Designing an antibody against an Oceanospirillales antitoxin domain

The target is the antitoxin Xre/MbcA/ParS-like toxin-binding domain-containing protein from Oceanospirillales.

Target sequence: MTEEPFITKQILAEAVGYFGSEETALKWFRTPLLALGGESPGEYCATHYRGDKKIMELLNRLKHGLTA

Starting antibody Fv, numbered sequentially along each chain: VH: QVQLQESGPGLVKPSETLSLTCTVSGGSVISRKVSWGWIRQPPGKGLEWIGSIFKNGNTLYNPSLKSRVTISVDTSKNQFSLKMNSMTAADTAVYYCARSRYYPDSDDPFFDGDYFEYWGQGTLVTVSS VL: QSALTQPPSVSGAPGQRVAISCTGSSADIENILEFHWYQQLPRTAPKLLIYGNDKRPSGVPDRFSGSQSGTSASLVITGLQPEDEADYFCQSLDIINNNLVFGTGTKVTVL

In silico complex, binder last:
């Protein structure tokens, strides 16, 4: 069980909505991404001012990029 | 001015491991605004990203190669390295090391980094029995 | 997997304009979606030519320009010169597959 101290309930809910489970969403939050310059979403939230808003923007892009 | 120089064997036998080193001069391999990558080019063909090591020590690899690739940094020698296992004739290529950096004034910060601004001269690696 | 398709070759006379397209094979490319361009002169390493769709690094002449529309990017060379004879590659980020993808490459021939 891994604690994610810099991930809000709102962000987690949005990620669960996209990925389909909390397990997959939390795995994604720990995964380094090229779109974040090699940081994971969790690391990004912990180390950047307004990092949570940036991760919400990334999730929104993933949702709408697949359907737009 | 940053310069990169690849070094390593020019000939590798099938099934063996390729080991290449990139020596960085004119700058530090431990820089918070850059990442370090390996790219290859088979003779007469296009470019393929192998992988990169980032400011936080994370490594990301081309999904098609990741099972056999390792990139690491040696800060004492100001170098970063590529190891690629299980080499075959299809891996014959010119191997480049390169630096990418973040541009914090980008209009869309999701696209900071991961374009390669400085390249080494490349080293040909032939996989032959 | 995403691919970036370029024409295999283009040609022009000195002083002419040539354009090189770079087209994603899926809608996901559009959403990522800055393109970078590299020039590779014969027997040399690639050199960054355009980044962030349309920005030139210091030292790149303004006759090189880039643009993006939808899932496609374009590199334009105006006032074509003999030293522009080279291979040109686009590159972008595949956010879905967490991969850096280069285009298939275009040989520019100066007639």
């Amino acid at each position: 069980m891994t604690e994610e101290p810099f991930i809000t309930k709102q962000i987690l809910a949005e990620a669960v909505g996209y990925f389909g489970s909390e397990e997959t969403a939390l795995k994604w939050f720990r995964t380094p991404l090229l779109a974040l310059g090699g940081e994971s979403p969790g690391e990004y939230c912990a180390t950047h001012y307004r990092g949570d808003k940036k991760i919400m923007e990334l999730l929104n892009r993933l949702k709408h990029g697949l359907t737009a | 001015q940053v310069q990169l120089q690849e070094s390593g064997p020019g000939l590798v036998k099938p099934s063996e491991t390729l080991s290449l080193t990139c020596t960085v001069s004119g700058g530090s391999v431990i820089s918070r605004k850059v990442s370090w990558g390996w790219i290859r080019q088979p003779p007469g063909k296009g470019l393929e990203w192998i992988g990169s090591i980032f400011k936080n020590g994370n490594t990301l690899y081309n999904p098609s190669l990741k099972s056999r690739v390792t990139i690491s940094v040696d800060t004492s020698k100001n170098q970063f390295s590529l190891k690629m296992n299980s080499m075959t004739a299809a891996d014959t290529a010119v191997y480049y090391c390169a630096r990418s950096r973040y541009y914090p004034d980008s209009d869309d910060p999701f696209f900071d980094g991961d374009y390669f601004e400085y390249w080494g001269q490349g080293t040909l690696v032939t996989v032959s029995s | 997997q995403s691919a970036l398709t370029q024409p295999p070759s283009v040609s022009g006379a000195p002083g002419q304009r040539v354009a090189i397209s770079c087209t994603g094979s899926s809608a996901d490319i559009e959403n990522i979606l800055e393109f970078h361009w590299y020039q590779q002169l014969p027997r040399t390493a690639p050199k960054l030519l355009i980044y962030g769709n349309d920005k030139r690094p210091s030292g790149v002449p303004d006759r090189f320009s880039g643009s993006q529309s939808g899932t496609s990017a374009s590199l334009v060379i105006t006032g074509l010169q003999p030293e522009d004879e080279a291979d040109y590659f686009c590159q972008s980020l595949d956010i879905i597959n967490n991969n850096l993808v280069f285009g298939t490459g275009t040989k520019v021939t100066v007639l």

All structures here, and all verdicts on whether binding rises, falls or holds, come from computation rather than measurement.

What does heavy-chain Phe54Leu do to the starting design?

Result: Predicted binding is unchanged, and the starting design remains the baseline. Leucine covers the same target residues in CDR-H2 as phenylalanine, Leu34, Gly37 and Gly38, so an aromatic ring seems dispensable. The pose shifts, exchanging some contacts and costing heavy-chain Asn56 its hydrogen bond to target Glu43.

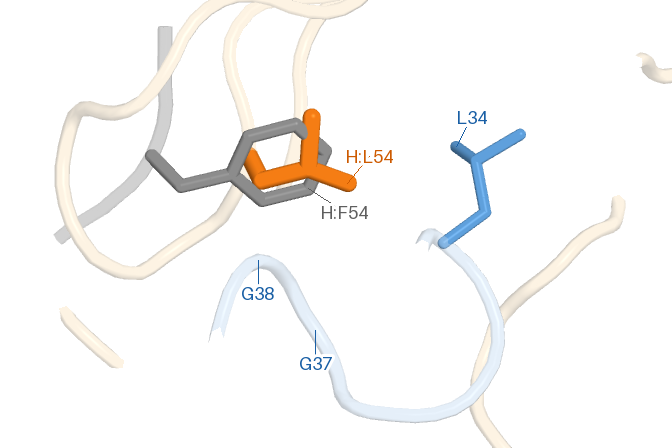
Heavy-chain Phe54Leu beside target Leu34, Gly37 and Gly38, with the old side chain gray, the new one orange and target residues blue. In every panel, a dashed line is a polar contact in that particular model; the text counts only contacts that most of the models share.

How does heavy-chain Asp114Pro, in CDR-H3, compare?

Result: This mutant comes out ahead in the prediction and becomes the baseline. Aspartate only grazes target Leu34, whereas proline rests against it. The likely benefit is a nonpolar ring in place of a charge beside an oily side chain, though proline may also stiffen the loop.

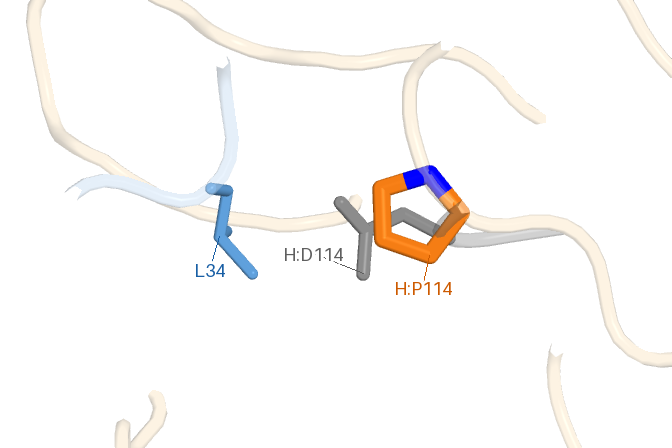
Heavy-chain Asp114Pro beside target Leu34.

What happens with light-chain Asp28Tyr and Leu93Met together?

Result: The pair is predicted to be neutral and is not kept. In CDR-L1, tyrosine lies against target Gly65, which aspartate hardly reaches. In CDR-L3, methionine preserves leucine's nonpolar contacts with target Leu34 and Ala35. The closer contact with Gly65 brings no evident net gain.

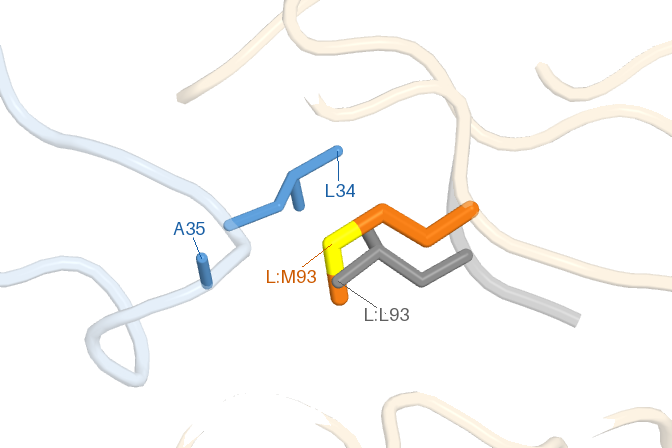
Light-chain Leu93Met beside target Leu34 and Ala35.

What about light-chain Ser26Arg, Ile29Val, Ile32Val and Ile95Tyr?

Result: Computed binding holds level, so the baseline stays. Arginine newly brushes target Leu66, while the shorter valines draw back from target Gly65 and Arg61, respectively. Tyrosine meets target Leu62 instead of isoleucine's partner Ala35, and heavy-chain Phe110 loses target Leu36. These gains and losses may cancel.

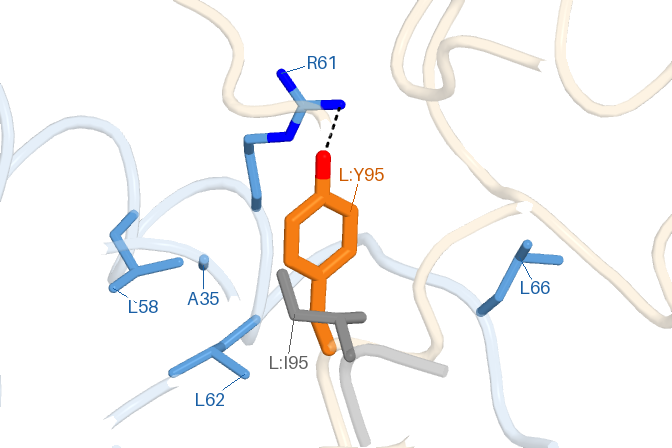
Light-chain Ile95Tyr with target Ala35, Leu58, Arg61, Leu62 and Leu66.

How do heavy-chain Leu60Val and Phe111Val fare?

Result: Predicted binding is improved, and both replacements enter the baseline. Heavy-chain Val60, in CDR-H2, retains target Pro32 and Leu34 but gives up Leu33. Heavy-chain Val111 skims target Ala35, whereas phenylalanine leans on Arg61. Heavy-chain Asn56 also loses its hydrogen bond to the target Gly38 backbone. These mostly lost contacts do not explain the gain, and neither valine can be credited alone.

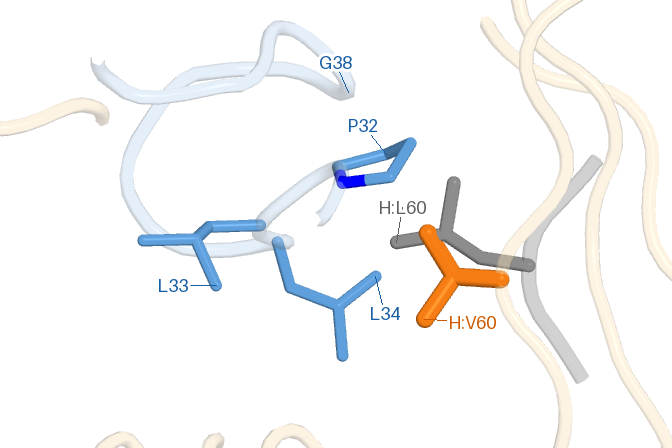
Heavy-chain Leu60Val with target Pro32, Leu33, Leu34 and Gly38.

What follows from heavy-chain Pro114Val with light-chain Leu93Met, Asn99Thr and Leu100Ile?

Result: The prediction is a tie, and none is carried forward. All four positions border target Leu34. Valine touches it more lightly than proline, threonine stays as marginal as asparagine, and methionine and isoleucine keep the leucines' contacts. Light-chain Ile95 gains target Arg61. The pocket around Leu34 appears to tolerate similar nonpolar side chains.

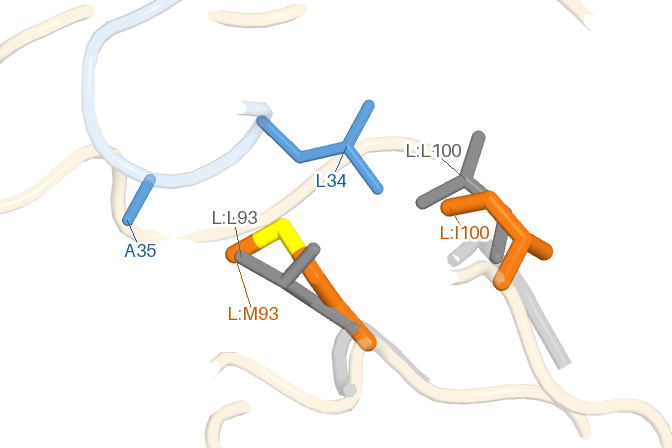
Light-chain Leu93Met and Leu100Ile beside target Leu34 and Ala35.

What if heavy-chain Val60Asn and Phe110His join light-chain Ile95Leu and Leu100Phe?

Result: Computed binding goes down, and the mutant is set aside. Heavy-chain Phe110 lies along target Lys54, Glu57, Leu58 and Arg61, but the more polar histidine holds no stable contact, and the pose moves. That loss is a plausible cause, though it is not isolated. Asparagine hydrogen-bonds to the target Pro32 backbone, and both it and the new phenylalanine keep contact with Leu34. Light-chain Leu95 trades target Ala35 for Leu58, Arg61 and Leu62.

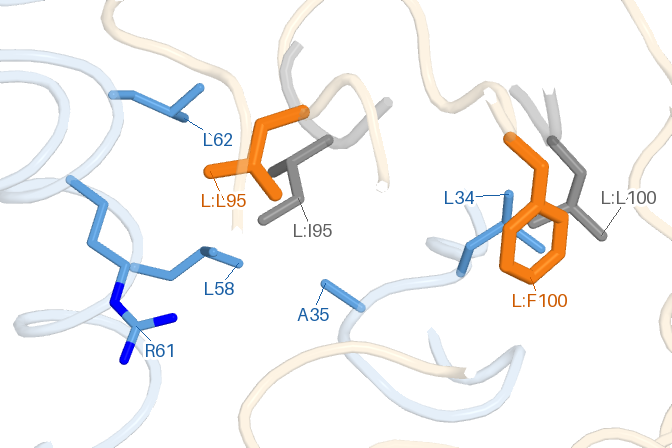
Light-chain Ile95Leu and Leu100Phe with target Leu34, Ala35, Leu58, Arg61 and Leu62.

What is the effect of heavy-chain Phe54Pro?

Result: This replacement is predicted to be deleterious and is dropped. Proline loses target Leu34 and only brushes Gly37 and Gly38, all of which phenylalanine covers. Since leucine is tolerated here, proline probably lacks the necessary reach, and it may also strain the backbone.

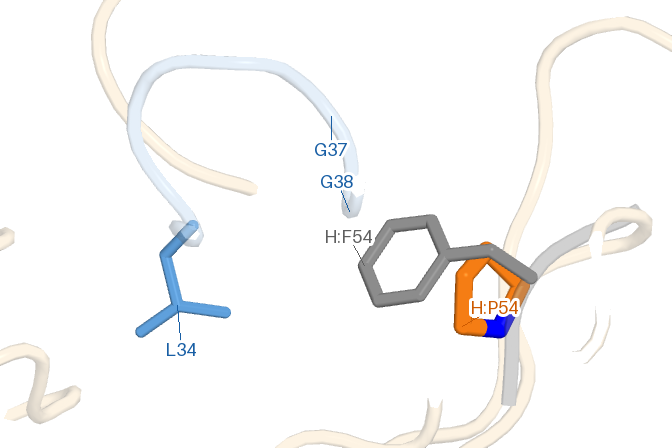
Heavy-chain Phe54Pro beside target Leu34, Gly37 and Gly38.

How do heavy-chain Tyr102Leu, Phe110Leu and Pro114Ile perform with light-chain Ile32Pro?

Result: Computed binding goes up, and all four join the baseline. In CDR-H3, heavy-chain Leu102 keeps target Gly37, Ile114 keeps target Leu34, and Leu110 keeps target Glu57, Leu58 and Arg61 while releasing Lys54. Light-chain position 32 has no lasting contact before or after.

Elsewhere, heavy-chain Asp112 forms a salt bridge with target Arg61, light-chain Ile95 gains contact with that arginine, and light-chain Leu93 loses target Ala35. Better pairing with Arg61 may underlie the gain, but no single replacement can claim it.

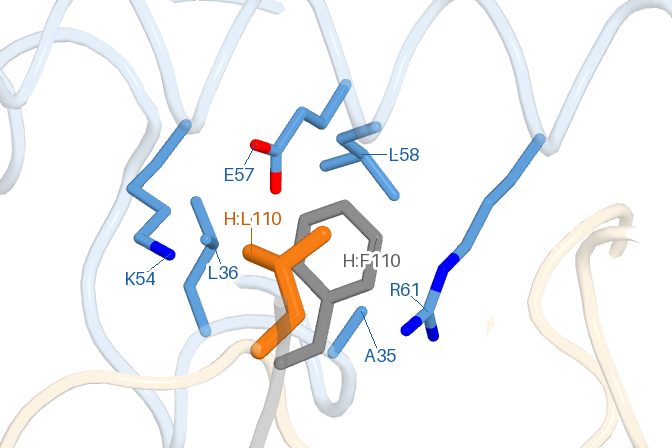
Heavy-chain Phe110Leu with target Ala35, Leu36, Lys54, Glu57, Leu58 and Arg61.

What do light-chain Asp28Asn and Asn31Phe do?

Result: Predicted binding is unchanged, and neither is adopted. Phenylalanine still lies against target Arg61 but cannot make asparagine's hydrogen bond to it; a ring beside the arginine may compensate. Light-chain position 28 remains peripheral, keeping a faint contact with target Gly65 and losing one with His64.

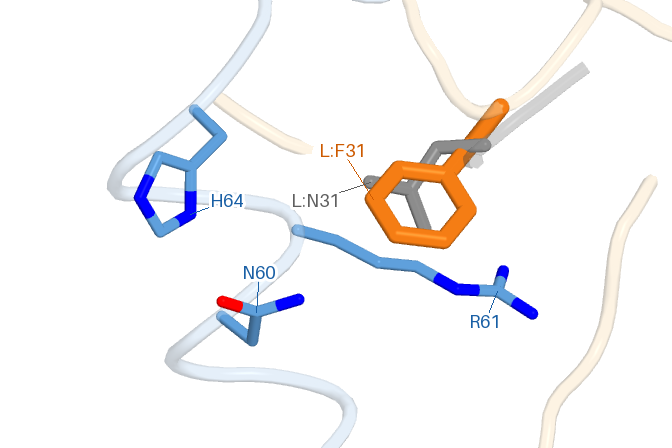
Light-chain Asn31Phe with target Asn60, Arg61 and His64.

How does light-chain Ser26His compare?

Result: It is predicted to be neutral, so serine stays. Serine grazes target Gly65 and Thr67, and histidine only Gly65. This edge of CDR-L1 seems too loosely engaged for the larger side chain to matter.

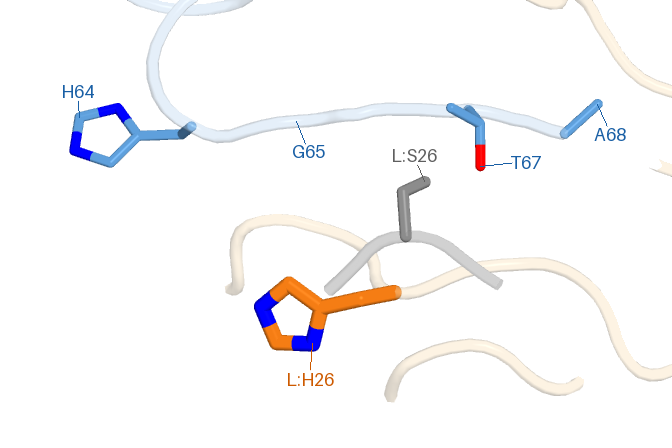
Light-chain Ser26His with target His64, Gly65, Thr67 and Ala68.

What comes of heavy-chain Val111Thr with light-chain Ala27Gly, Asp28Asn and Leu93Met?

Result: The mutant draws level in the prediction and is not retained. In this baseline, heavy-chain Val111 sits against target Ala35 and shares a backbone-to-backbone hydrogen bond with it. Threonine, similar in shape, preserves both. Glycine and asparagine add glancing contacts at the target's C-terminus, methionine adds target Ala35, and heavy-chain Leu110 loses target Arg61.

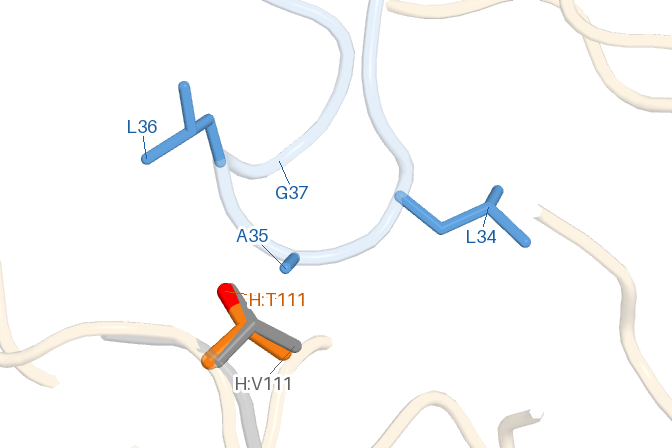
Heavy-chain Val111Thr with target Leu34, Ala35, Leu36 and Gly37.

What about heavy-chain Thr59Ile with light-chain Ile96Tyr?

Result: Computed binding stays about the same, as does the baseline. Heavy-chain position 59 scarcely meets target Pro32 with either side chain. Tyrosine keeps isoleucine's contact with target Gly65 but swaps Leu66 for Leu62, apparently an even exchange of nonpolar partners.

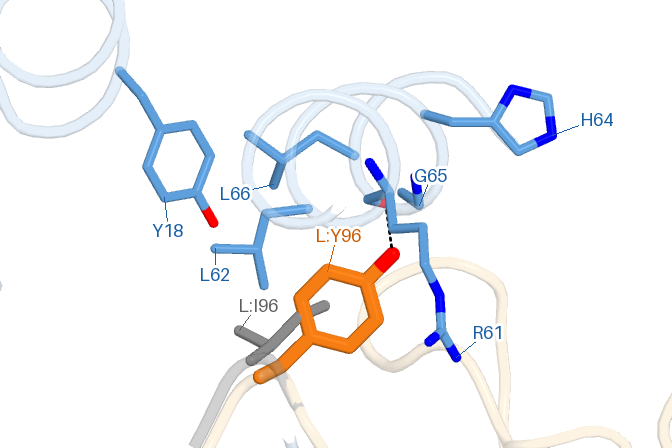
Light-chain Ile96Tyr with target Tyr18, Arg61, Leu62, His64, Gly65 and Leu66.

What does light-chain Ser26Thr do?

Result: Predicted binding is unchanged, and the replacement is left out. Threonine brushes target Gly65 and Ala68 in place of serine's Gly65 and Thr67. As with histidine, such light contacts seem to count for little.

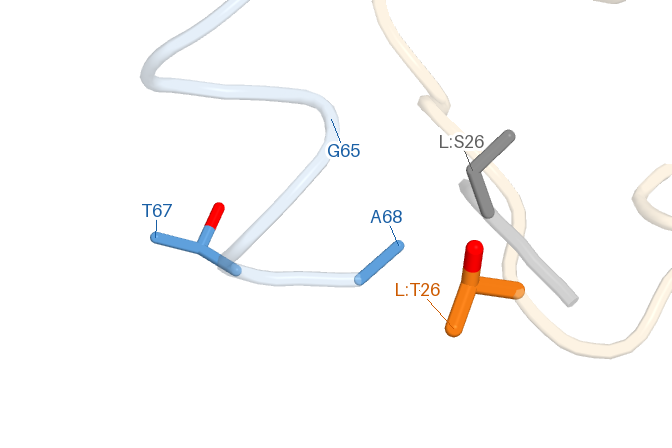
Light-chain Ser26Thr with target Gly65, Thr67 and Ala68.

How do heavy-chain Asn58Arg, Thr59Glu and Leu110Arg fare with light-chain Leu100Arg?

Result: This mutant comes out far behind in the prediction and is discarded. It yields no reliable bound arrangement, so only the old contacts can guide an explanation. Heavy-chain Asn58 touches target Pro32 and hydrogen-bonds to Glu43 and the Gly38 backbone, while heavy-chain Thr59 is marginal. Heavy-chain Leu110 lies against target Glu57, Leu58 and Arg61, and light-chain Leu100 against target Leu34. Long, charged arginines could disrupt the hydrogen bonds and both nonpolar contacts, but the blame cannot be divided.

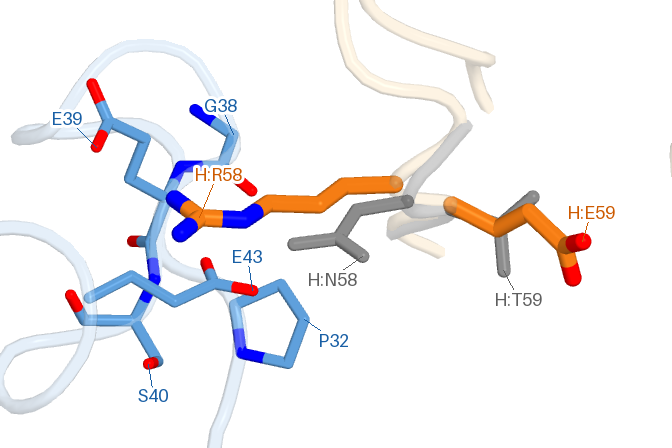
Heavy-chain Asn58Arg and Thr59Glu, laid onto the baseline's pose, with target Pro32, Gly38, Glu39, Ser40 and Glu43.

What happens with heavy-chain Phe54Ser?

Result: Predicted binding is reduced, and phenylalanine stays. Like proline, small polar serine loses target Leu34 and hardly reaches Gly37 and Gly38. Glycines have no side chains to offer, so covering this surface probably takes a sizeable nonpolar group such as phenylalanine or leucine.

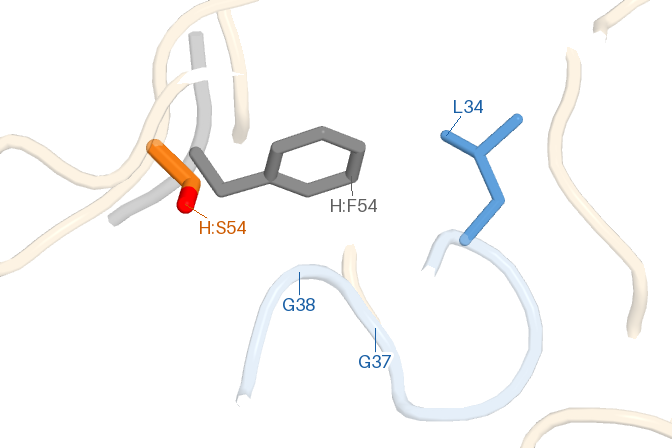
Heavy-chain Phe54Ser beside target Leu34, Gly37 and Gly38.

The best design overall carries heavy-chain Leu60Val, Tyr102Leu, Phe110Leu, Phe111Val and Asp114Ile (by way of proline), plus light-chain Ile32Pro. It comes out far ahead of the start in the prediction, with a confidently modelled interface.

Final sequence: VH: QVQLQESGPGLVKPSETLSLTCTVSGGSVISRKVSWGWIRQPPGKGLEWIGSIFKNGNTVYNPSLKSRVTISVDTSKNQFSLKMNSMTAADTAVYYCARSRLYPDSDDPLVDGIYFEYWGQGTLVTVSS VL: QSALTQPPSVSGAPGQRVAISCTGSSADIENPLEFHWYQQLPRTAPKLLIYGNDKRPSGVPDRFSGSQSGTSASLVITGLQPEDEADYFCQSLDIINNNLVFGTGTKVTVL

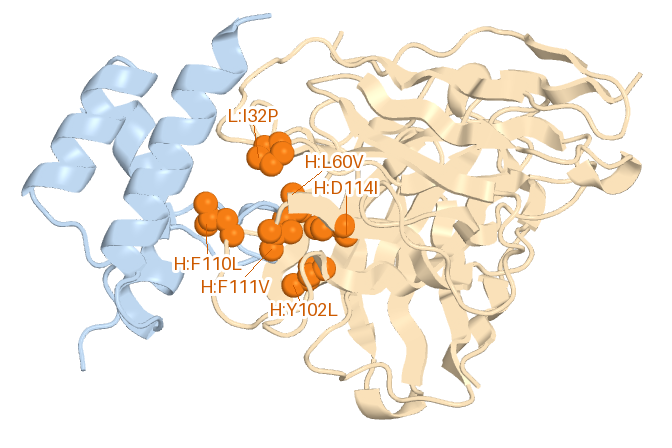
The whole final complex, with the target pale blue, the binder pale orange and side chains that differ from the start as orange spheres.

The predictions favor a nonpolar pocket around target Leu34, built from heavy-chain Trp49, Phe54, Val60 and Ile114 and light-chain Leu93 and Leu100. Heavy-chain position 54 needs hydrophobic bulk, and position 114 does better with a nonpolar residue than with aspartate. The favored design also anchors the backbone of this target loop through hydrogen bonds: heavy-chain Asn58 to Gly38, heavy-chain Val111 to Ala35, and light-chain Asn98 to Pro32 and Leu34.

Along the target's Glu57 to Leu66 stretch, the predictions favor hydrophobic side chains at heavy-chain 110 and light-chain 95 and 96, with heavy-chain Asp112 pairing with target Arg61. Light-chain positions 26 to 28 appear tolerant but offer little. Avoid proline or serine at heavy-chain 54. On the weaker evidence of combined mutants, also avoid polar or charged residues at heavy-chain 110 and arginine at heavy-chain 58 or light-chain 100.